# Tuning a minibinder against an Xcc1710-like domain

The starting design is a helical minibinder of 74 residues, and the modelling cannot say with confidence how it sits on its target, an Xcc1710-like domain-containing protein from a Gammaproteobacteria bacterium.

Target sequence: MKETYNSLIESVGSGKIQYQGKWYEESLIIGIDKIIYPWKHPGVADLEVSDFESAFEGNTEVILLGTGRKQVFPDTHLVTKILKRGVGIEVMDSKSACRTFNLLVSEYRRPLAMLMLE

Starting binder: MTKEEILEGFQQIHRDSPGNLEAVFPFFSEETLERIIDYLERALAAGDADPAQRRRLERYLREARRQLRKARRQ

This is the structural model for those sequences.
């Protein structure tokens, strides 16, 4: 059912998050109407545009790339390519990405949280 | 989320991860931007921030004001 599209990330802990009553302990992607779990990804330095296809397949307004415990910036060429696809991208630690996701959902926006938890 | 809860969320993110938070301001409503501006003005007036935090708060304030002006223009 699609009645939970305004769901918020409920808890953010050491290496896990709670969303829609379920705990997730591996990297995942949370959007307004999608969850991709587990999310298999390379390290931040090796991310490619193809790793972001879930953002391009919908109406995502901004990608919130949560890079784990600390903020780790990806290659600037990657960021440029994503911006050229018409989708915003912001990089932060994963805890902040979860909280920013909740703020944007509460503002009725369409964020995609791509969360590295391990 | 109520207006108060939105402001508390912003304050918490600012304290925990000081990065590029202003980049999401274009997605905030006029009302949310007004509350954020009020918070930023009070935080700067208190004078307790170290230099790096002060520069970040000033950057946030500039961007929030810019976005509010855009929102008011329709």
């Amino acid at each position: 059912m699609k009645e939970t599209y305004n769901s918020l990330i409920e808890s953010v802990g050491s290496g896990k998050i709670q969303y829609q009553g379920k705990w997730y302990e591996e990297s995942l992607i949370i959007g307004i109407d999608k969850i991709i779990y587990p999310w298999k990804h390379p390290g931040v330095a090796d991310l490619e545009v193809s790793d972001f296809e879930s953002a391009f397949e919908g109406n995502t307004e901004v990608i919130l790339l949560g890079t784990g415990r600390k903020q780790v910036f990806p290659d600037t060429h990657l960021v440029t390519k994503i911006l050229k696809r018409g989708v915003g991208i912001e990089v932060m630690d994963s805890k902040s990405a979860c909280r920013t996701f909740n703020l944007l959902v509460s503002e009725y926006r369409r964020p995609l949280a791509m969360l590295m938890l391990e | 989320m109520t207006k108060e809860e939105i402001l508390e969320g912003f304050q918490q993110i600012h304290r925990d991860s000081p990065g590029n938070l202003e980049a999401v301001f274009p997605f905030f409503s006029e009302e949310t931007l007004e509350r954020i501006i009020d918070y930023l003005e009070r935080a700067l007036a208190a004078g307790d921030a170290d230099p790096a935090q002060r520069r970040r708060l000033e950057r946030y304030l500039r961007e929030a004001r810019r976005q509010l002006r855009k929102a008011r223009r329709q």

Every structure and change in binding described here is computed, and none has been checked by experiment. Each round makes its swaps in the binder, beginning from the best design so far, and only improvements are carried forward.

## Round 1: S29K and T32H

S29 lies in a loop and T32 in helix 3, with no known target partners. Which bin fits S29K with T32H: stronger binder, weaker binder or no change?

Result: Weaker, by prediction. The binder still lacks a reliable placement, so contacts cannot explain the drop.

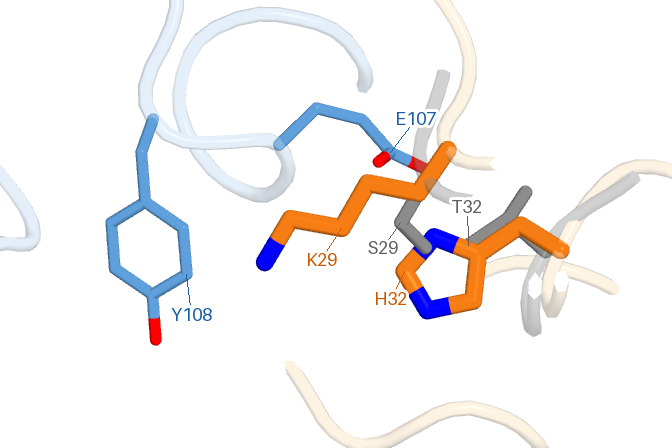
S29K and T32H beside target E107 and Y108, with old side chains gray, new ones orange and target residues blue. Only one of the repeated predictions is pictured each time, with dashes for its possible hydrogen bonds; a bond that most other predictions lack is treated as absent in the text.

## Round 2: G9V and F28Q

Were the binder to carry G9V in helix 1 and F28Q in a loop, how would it fare?

Result: Likely worse than the start, the model says. Losing a hydrophobic ring may be costly, but the two swaps cannot be separated here.

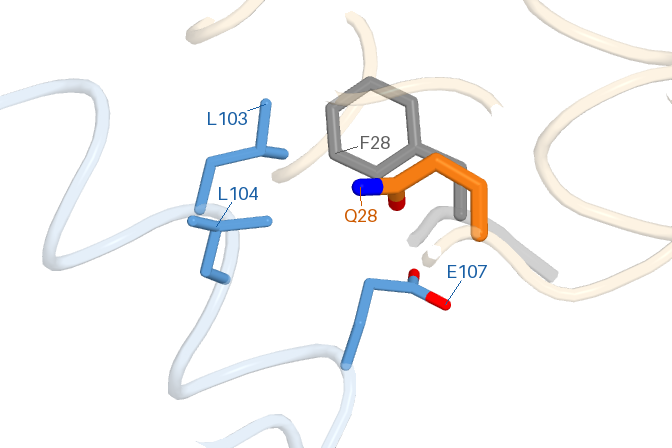
F28Q with target L103, L104 and E107.

## Round 3: M1R

After M1R puts a charged side chain at its tip, does the binder hold the target more or less avidly?

Result: Apparently neither; computed binding looks unchanged, and the pose stays uncertain.

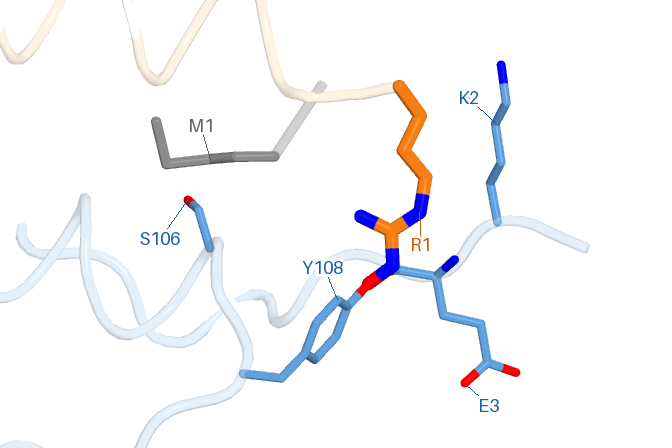
M1R near target K2, E3, S106 and Y108, with the old binder laid onto the new pose.

## Round 4: F28R

Should F28R, which trades the loop's aromatic ring for a positive charge, go forward into affinity maturation?

Result: No; it is predicted to undermine binding. This lone swap suggests that position 28 prefers a hydrophobic side chain.

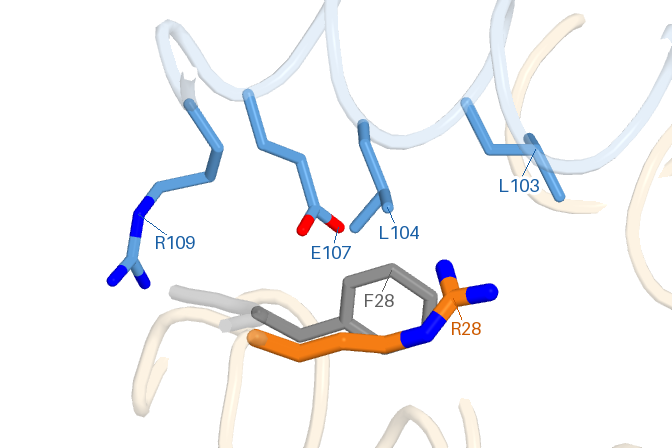
F28R with target L103, L104, E107 and R109.

## Round 5: G9I and F10I

Suppose G9I and F10I put two branched side chains in helix 1. Would this make a poorer binder?

Result: No, it is modelled as about as good as before. The pose remains unresolved, and the pair is left behind.

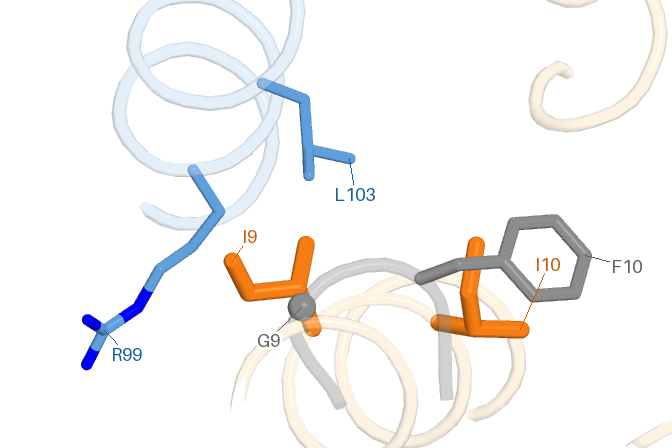
G9I and F10I with target R99 and L103.

## Round 6: M1L

M1L keeps the first residue hydrophobic. Is the binder stronger, weaker or unchanged?

Result: No change is predicted, as seems reasonable for a conservative swap at a chain end.

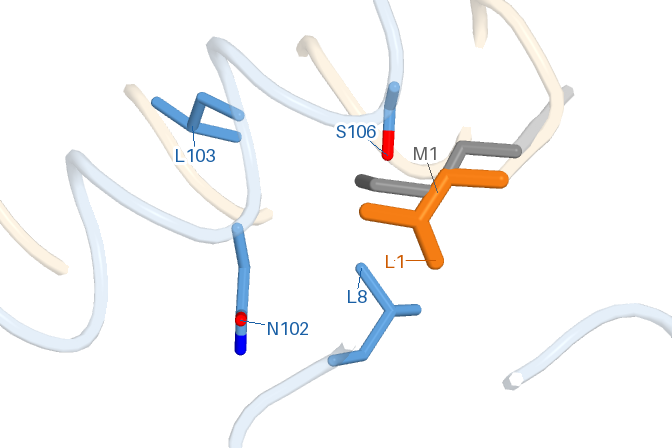
M1L with target L8, N102, L103 and S106.

## Round 7: F28R and S29H

How would the binder fare with both F28R and S29H in its loop?

Result: It is expected to do worse than the start, echoing F28R alone.

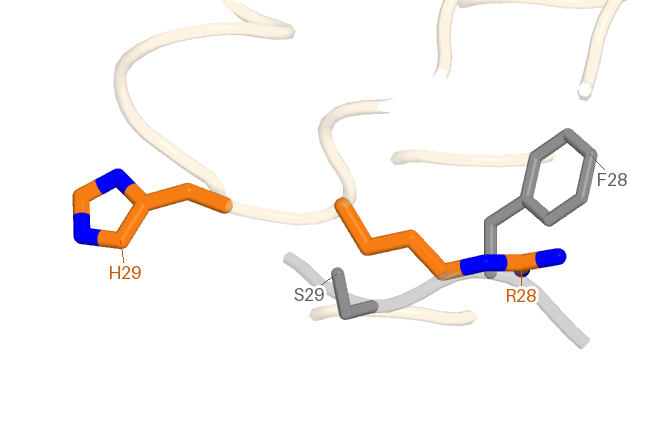
F28R and S29H, with the old binder laid onto the new pose and no target residue near enough to draw.

## Round 8: S29H

With only S29H enlarging that loop's serine, is binding more or less avid?

Result: Neither, by prediction. That points to F28R as the likely liability in round 7.

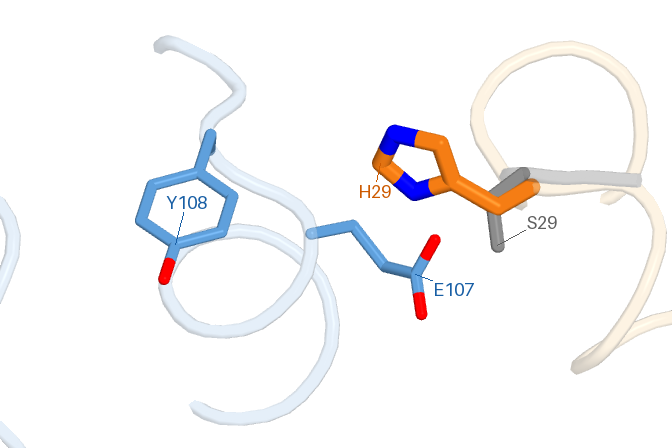
S29H with target E107 and Y108.

## Round 9: V24H

V24H replaces a small hydrophobic side chain in helix 2 with a polar ring. Does it belong in affinity maturation?

Result: No; it seems to weaken modelled binding. There is no dependable pose to inspect, but histidine may be too large or too polar here.

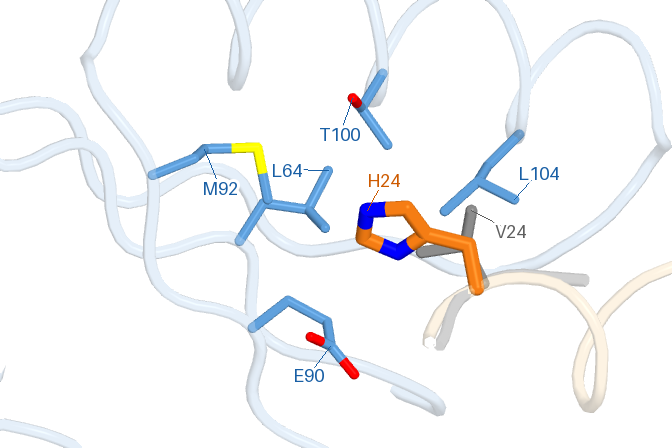
V24H with target L64, E90, M92, T100 and L104.

## Round 10: P26E

Suppose P26E exchanged a rigid proline in helix 2 for a flexible acid. Would binding suffer?

Result: No, it is computed to be much as before, so the proline stays.

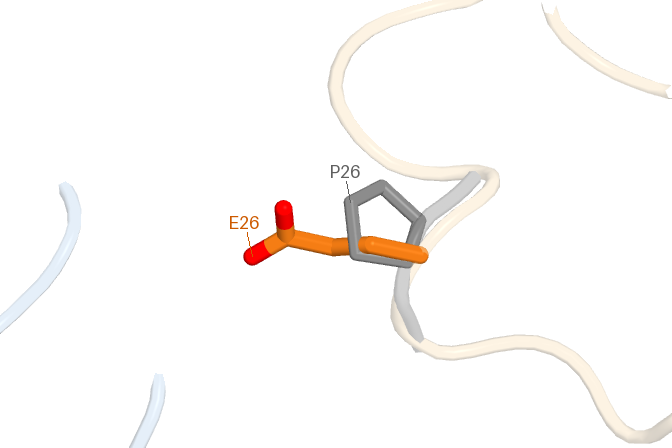
P26E, with no target residue close enough to show.

## Round 11: N20K and F28N

Where do the loop swaps N20K and F28N fall together: stronger, weaker or no change?

Result: Weaker, the model predicts. N20K may contribute, but every design that gives up the binder's F28 for something polar has lost ground.

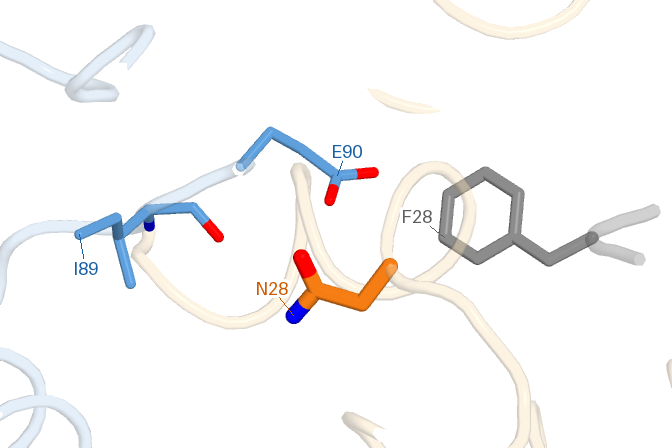
F28N near target I89 and E90, with the old binder overlaid on the new pose.

## Round 12: M1S

Were M1S to make the first residue small and polar, how would the binder compare?

Result: Predicted to be on par with the start, which remains the best design so far. Charged, hydrophobic and polar replacements have all made little difference here.

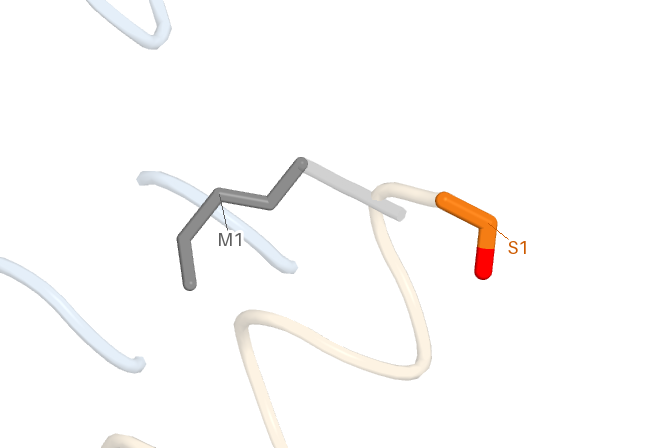
M1S, with the old binder overlaid on the new pose and no target residue within drawing range.

## Round 13: K3R and Q12S

In helix 1, K3R keeps a positive charge and Q12S shortens a polar side chain. Does the binder now bind more or less avidly?

Result: Far more avidly, by prediction, and both swaps are kept. A defined pose emerges, in which R3 forms a salt bridge with target E107 and hydrogen bonds to the side chain and backbone of target S106. S12 has no lasting partner on the target. Arginine's broad guanidinium group can donate several hydrogen bonds and may anchor the helix, though this round cannot credit either swap alone.

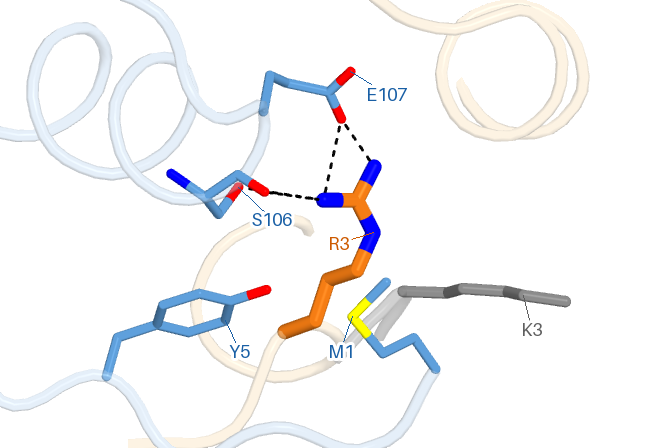
K3R near target M1, Y5, S106 and E107, with the old binder laid onto the new pose.

## Round 14: G9Q and I13T

Along helix 1, G9 only grazes target R99, while I13 rests against target S96 and R99. Should G9Q and I13T go forward?

Result: Yes; they are predicted to boost binding, and both stay. Q9 lies against target R99 and hydrogen bonds to it, while T13 keeps the old contacts and adds target K95. The backbones of binder E22 and A23 gain hydrogen bonds to target E90, though binder F27 leaves target L104. Polar side chains plausibly suit this charged, polar stretch of target helix.

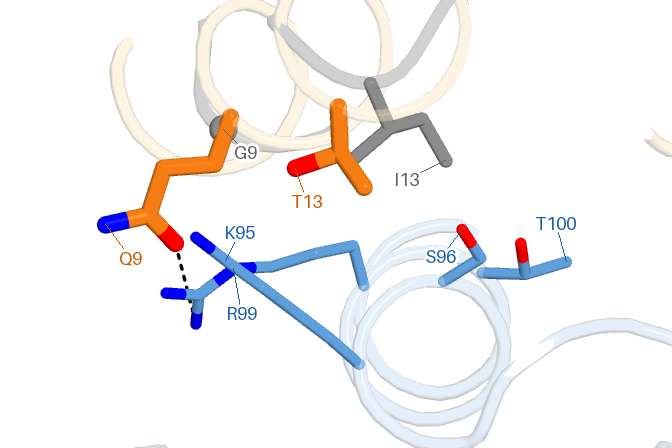
I13T and G9Q with target K95, S96, R99 and T100.

## Round 15: E31R

E31, in helix 3, makes no consistent contact with the target. Suppose E31R reversed its charge. Would the binder be poorer?

Result: No, it is modelled as better, and the swap is kept. R31 also has no regular partner, but hydrogen bonds appear from the backbone of binder M1 to target Y5 and from binder N20 to target Q71. Local contacts do not explain the gain; longer-range attraction to the target's acidic residues is one possibility.

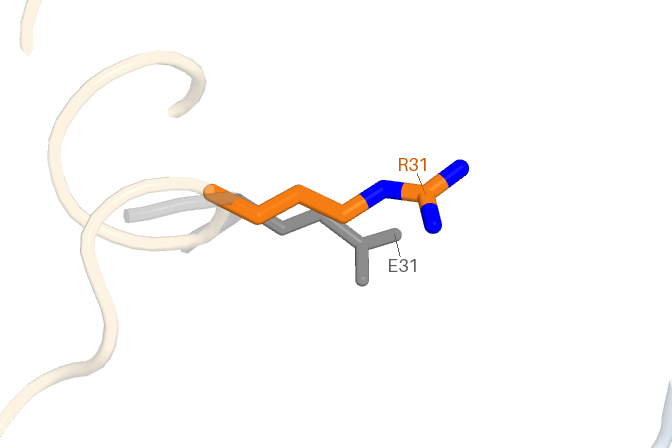
E31R, with no target residue near enough to draw.

## Round 16: H14N and F27W

H14 in helix 1 touches target M92 and hydrogen bonds to target T100. F27 in helix 2 nestles against target E61, V62 and R109, with its backbone bonded to the last. Which bin takes H14N with F27W: stronger, weaker or no change?

Result: Much weaker, by prediction. N14 loses steady contact. W27 keeps target E61, V62 and the backbone bond, trades packing on target R109 for G88, and hydrogen bonds to target E90. Binder F10 reaches target R99, but the backbone bonds from binder M1, E22 and A23 vanish. Asparagine may be too short, tryptophan too bulky, or both.

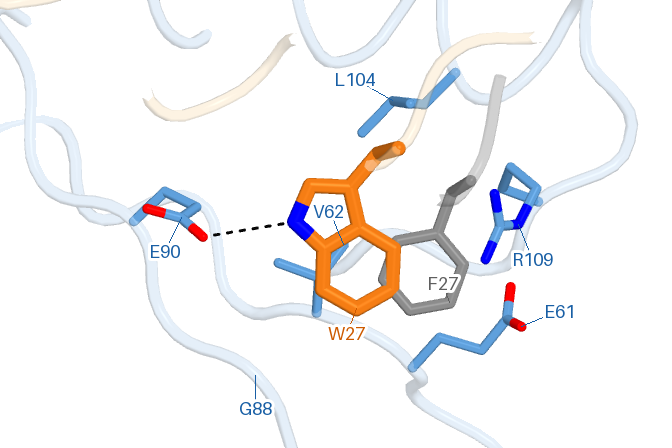
F27W with target E61, V62, G88, E90, L104 and R109.

## Round 17: R3I and A23S

R3 pairs with target E107, and A23 in helix 2 meets target E90 through packing and a backbone hydrogen bond. How would R3I with A23S fare against the best design so far?

Result: Far worse, the model predicts. I3 cannot form a salt bridge and merely brushes target S106. S23 hydrogen bonds to target E90 in place of alanine's contacts. Binder M1 shifts from target Y5 to L8, binder E22 loses target E90, and binder F27 loses target E61. The missing charge pair is a plausible cause, but serine may also disturb the close fit of helix 2.

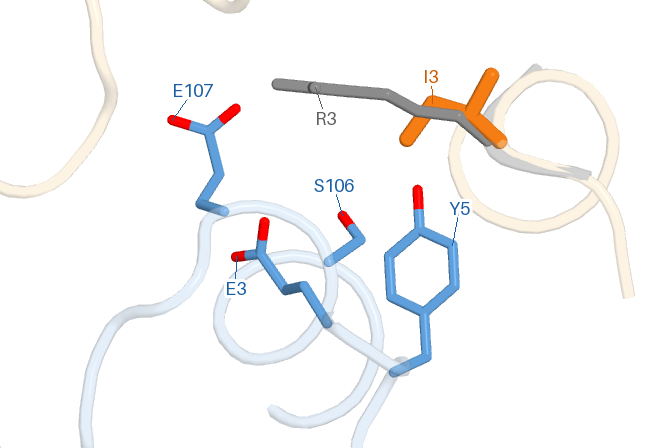
R3I with target E3, Y5, S106 and E107.

## Round 18: F10I

F10 in helix 1 presses against target T100 and L103. After F10I alone, is binding more or less avid?

Result: Far less avid, by prediction, and the binder no longer settles into a reliable pose. Isoleucine probably cannot cover the surface that the flat ring does. The same swap looked harmless alongside G9I in round 5, perhaps because that design had no defined interface to lose.

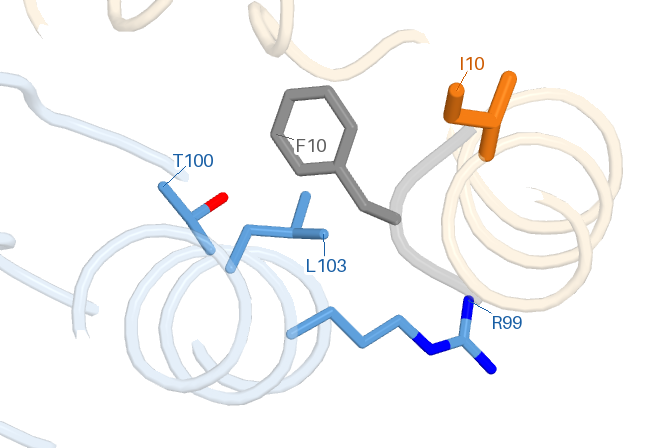
F10I with target R99, T100 and L103.

## Round 19: R3K and L21F

R3 holds its salt bridge to target E107, while the binder's loop residue L21 just skims target E90 and T100. Should R3K and L21F go into affinity maturation?

Result: No; together they are expected to weaken binding. K3 keeps the salt bridge and leans on target S106, F21 settles against target M92 and S96, and binder F27 regains target L104. However, binder M1, N20 and E22 lose their hydrogen bonds to the target. The larger ring may displace the loop, or lysine may anchor less well than arginine.

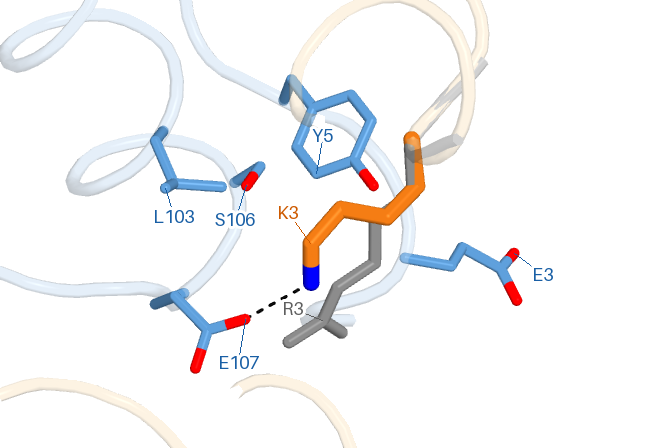
R3K with target E3, Y5, L103, S106 and E107.

## The final design and what this target wants

The best design overall comes from round 15. It carries K3R, G9Q, Q12S, I13T and E31R, has a confidently modelled interface, and is predicted to bind far better than the start.

Final binder: MTREEILEQFQSTHRDSPGNLEAVFPFFSERTLERIIDYLERALAAGDADPAQRRRLERYLREARRQLRKARRQ

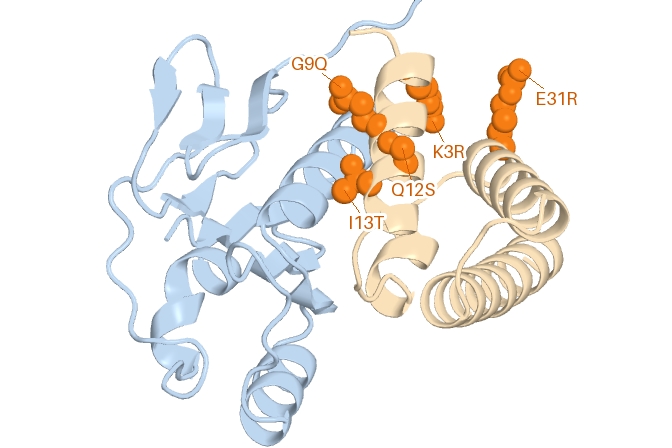
The final complex, with the target pale blue, the binder pale orange and side chains that differ from the start as orange spheres.

The predictions favor a hydrophobic center over target T100, L103 and L104, supplied by binder I6, L7, F10, V24 and F28. The clearest evidence supports phenylalanine at positions 10 and 28 and a compact nonpolar residue at 24. In this pose, binder F28 covers target L103 and L104, which may explain why its polar replacements fare poorly.

Around that center, they favor polar partners: binder R3, S29 and T32 at target E107, binder Q9 and T13 near target R99, and binder H14 at target T100. Binder A23 appears to allow a close backbone approach to target E90, with binder F27 packing nearby. These preferences come mostly from paired swaps, so each is less certain. Arginine is also favored over glutamate at binder position 31, despite making no steady contact.

The predictions argue against polar residues at binder positions 24 and 28, against isoleucine at 10 once the interface has formed, and against added bulk that comes with the loss of surrounding hydrogen bonds.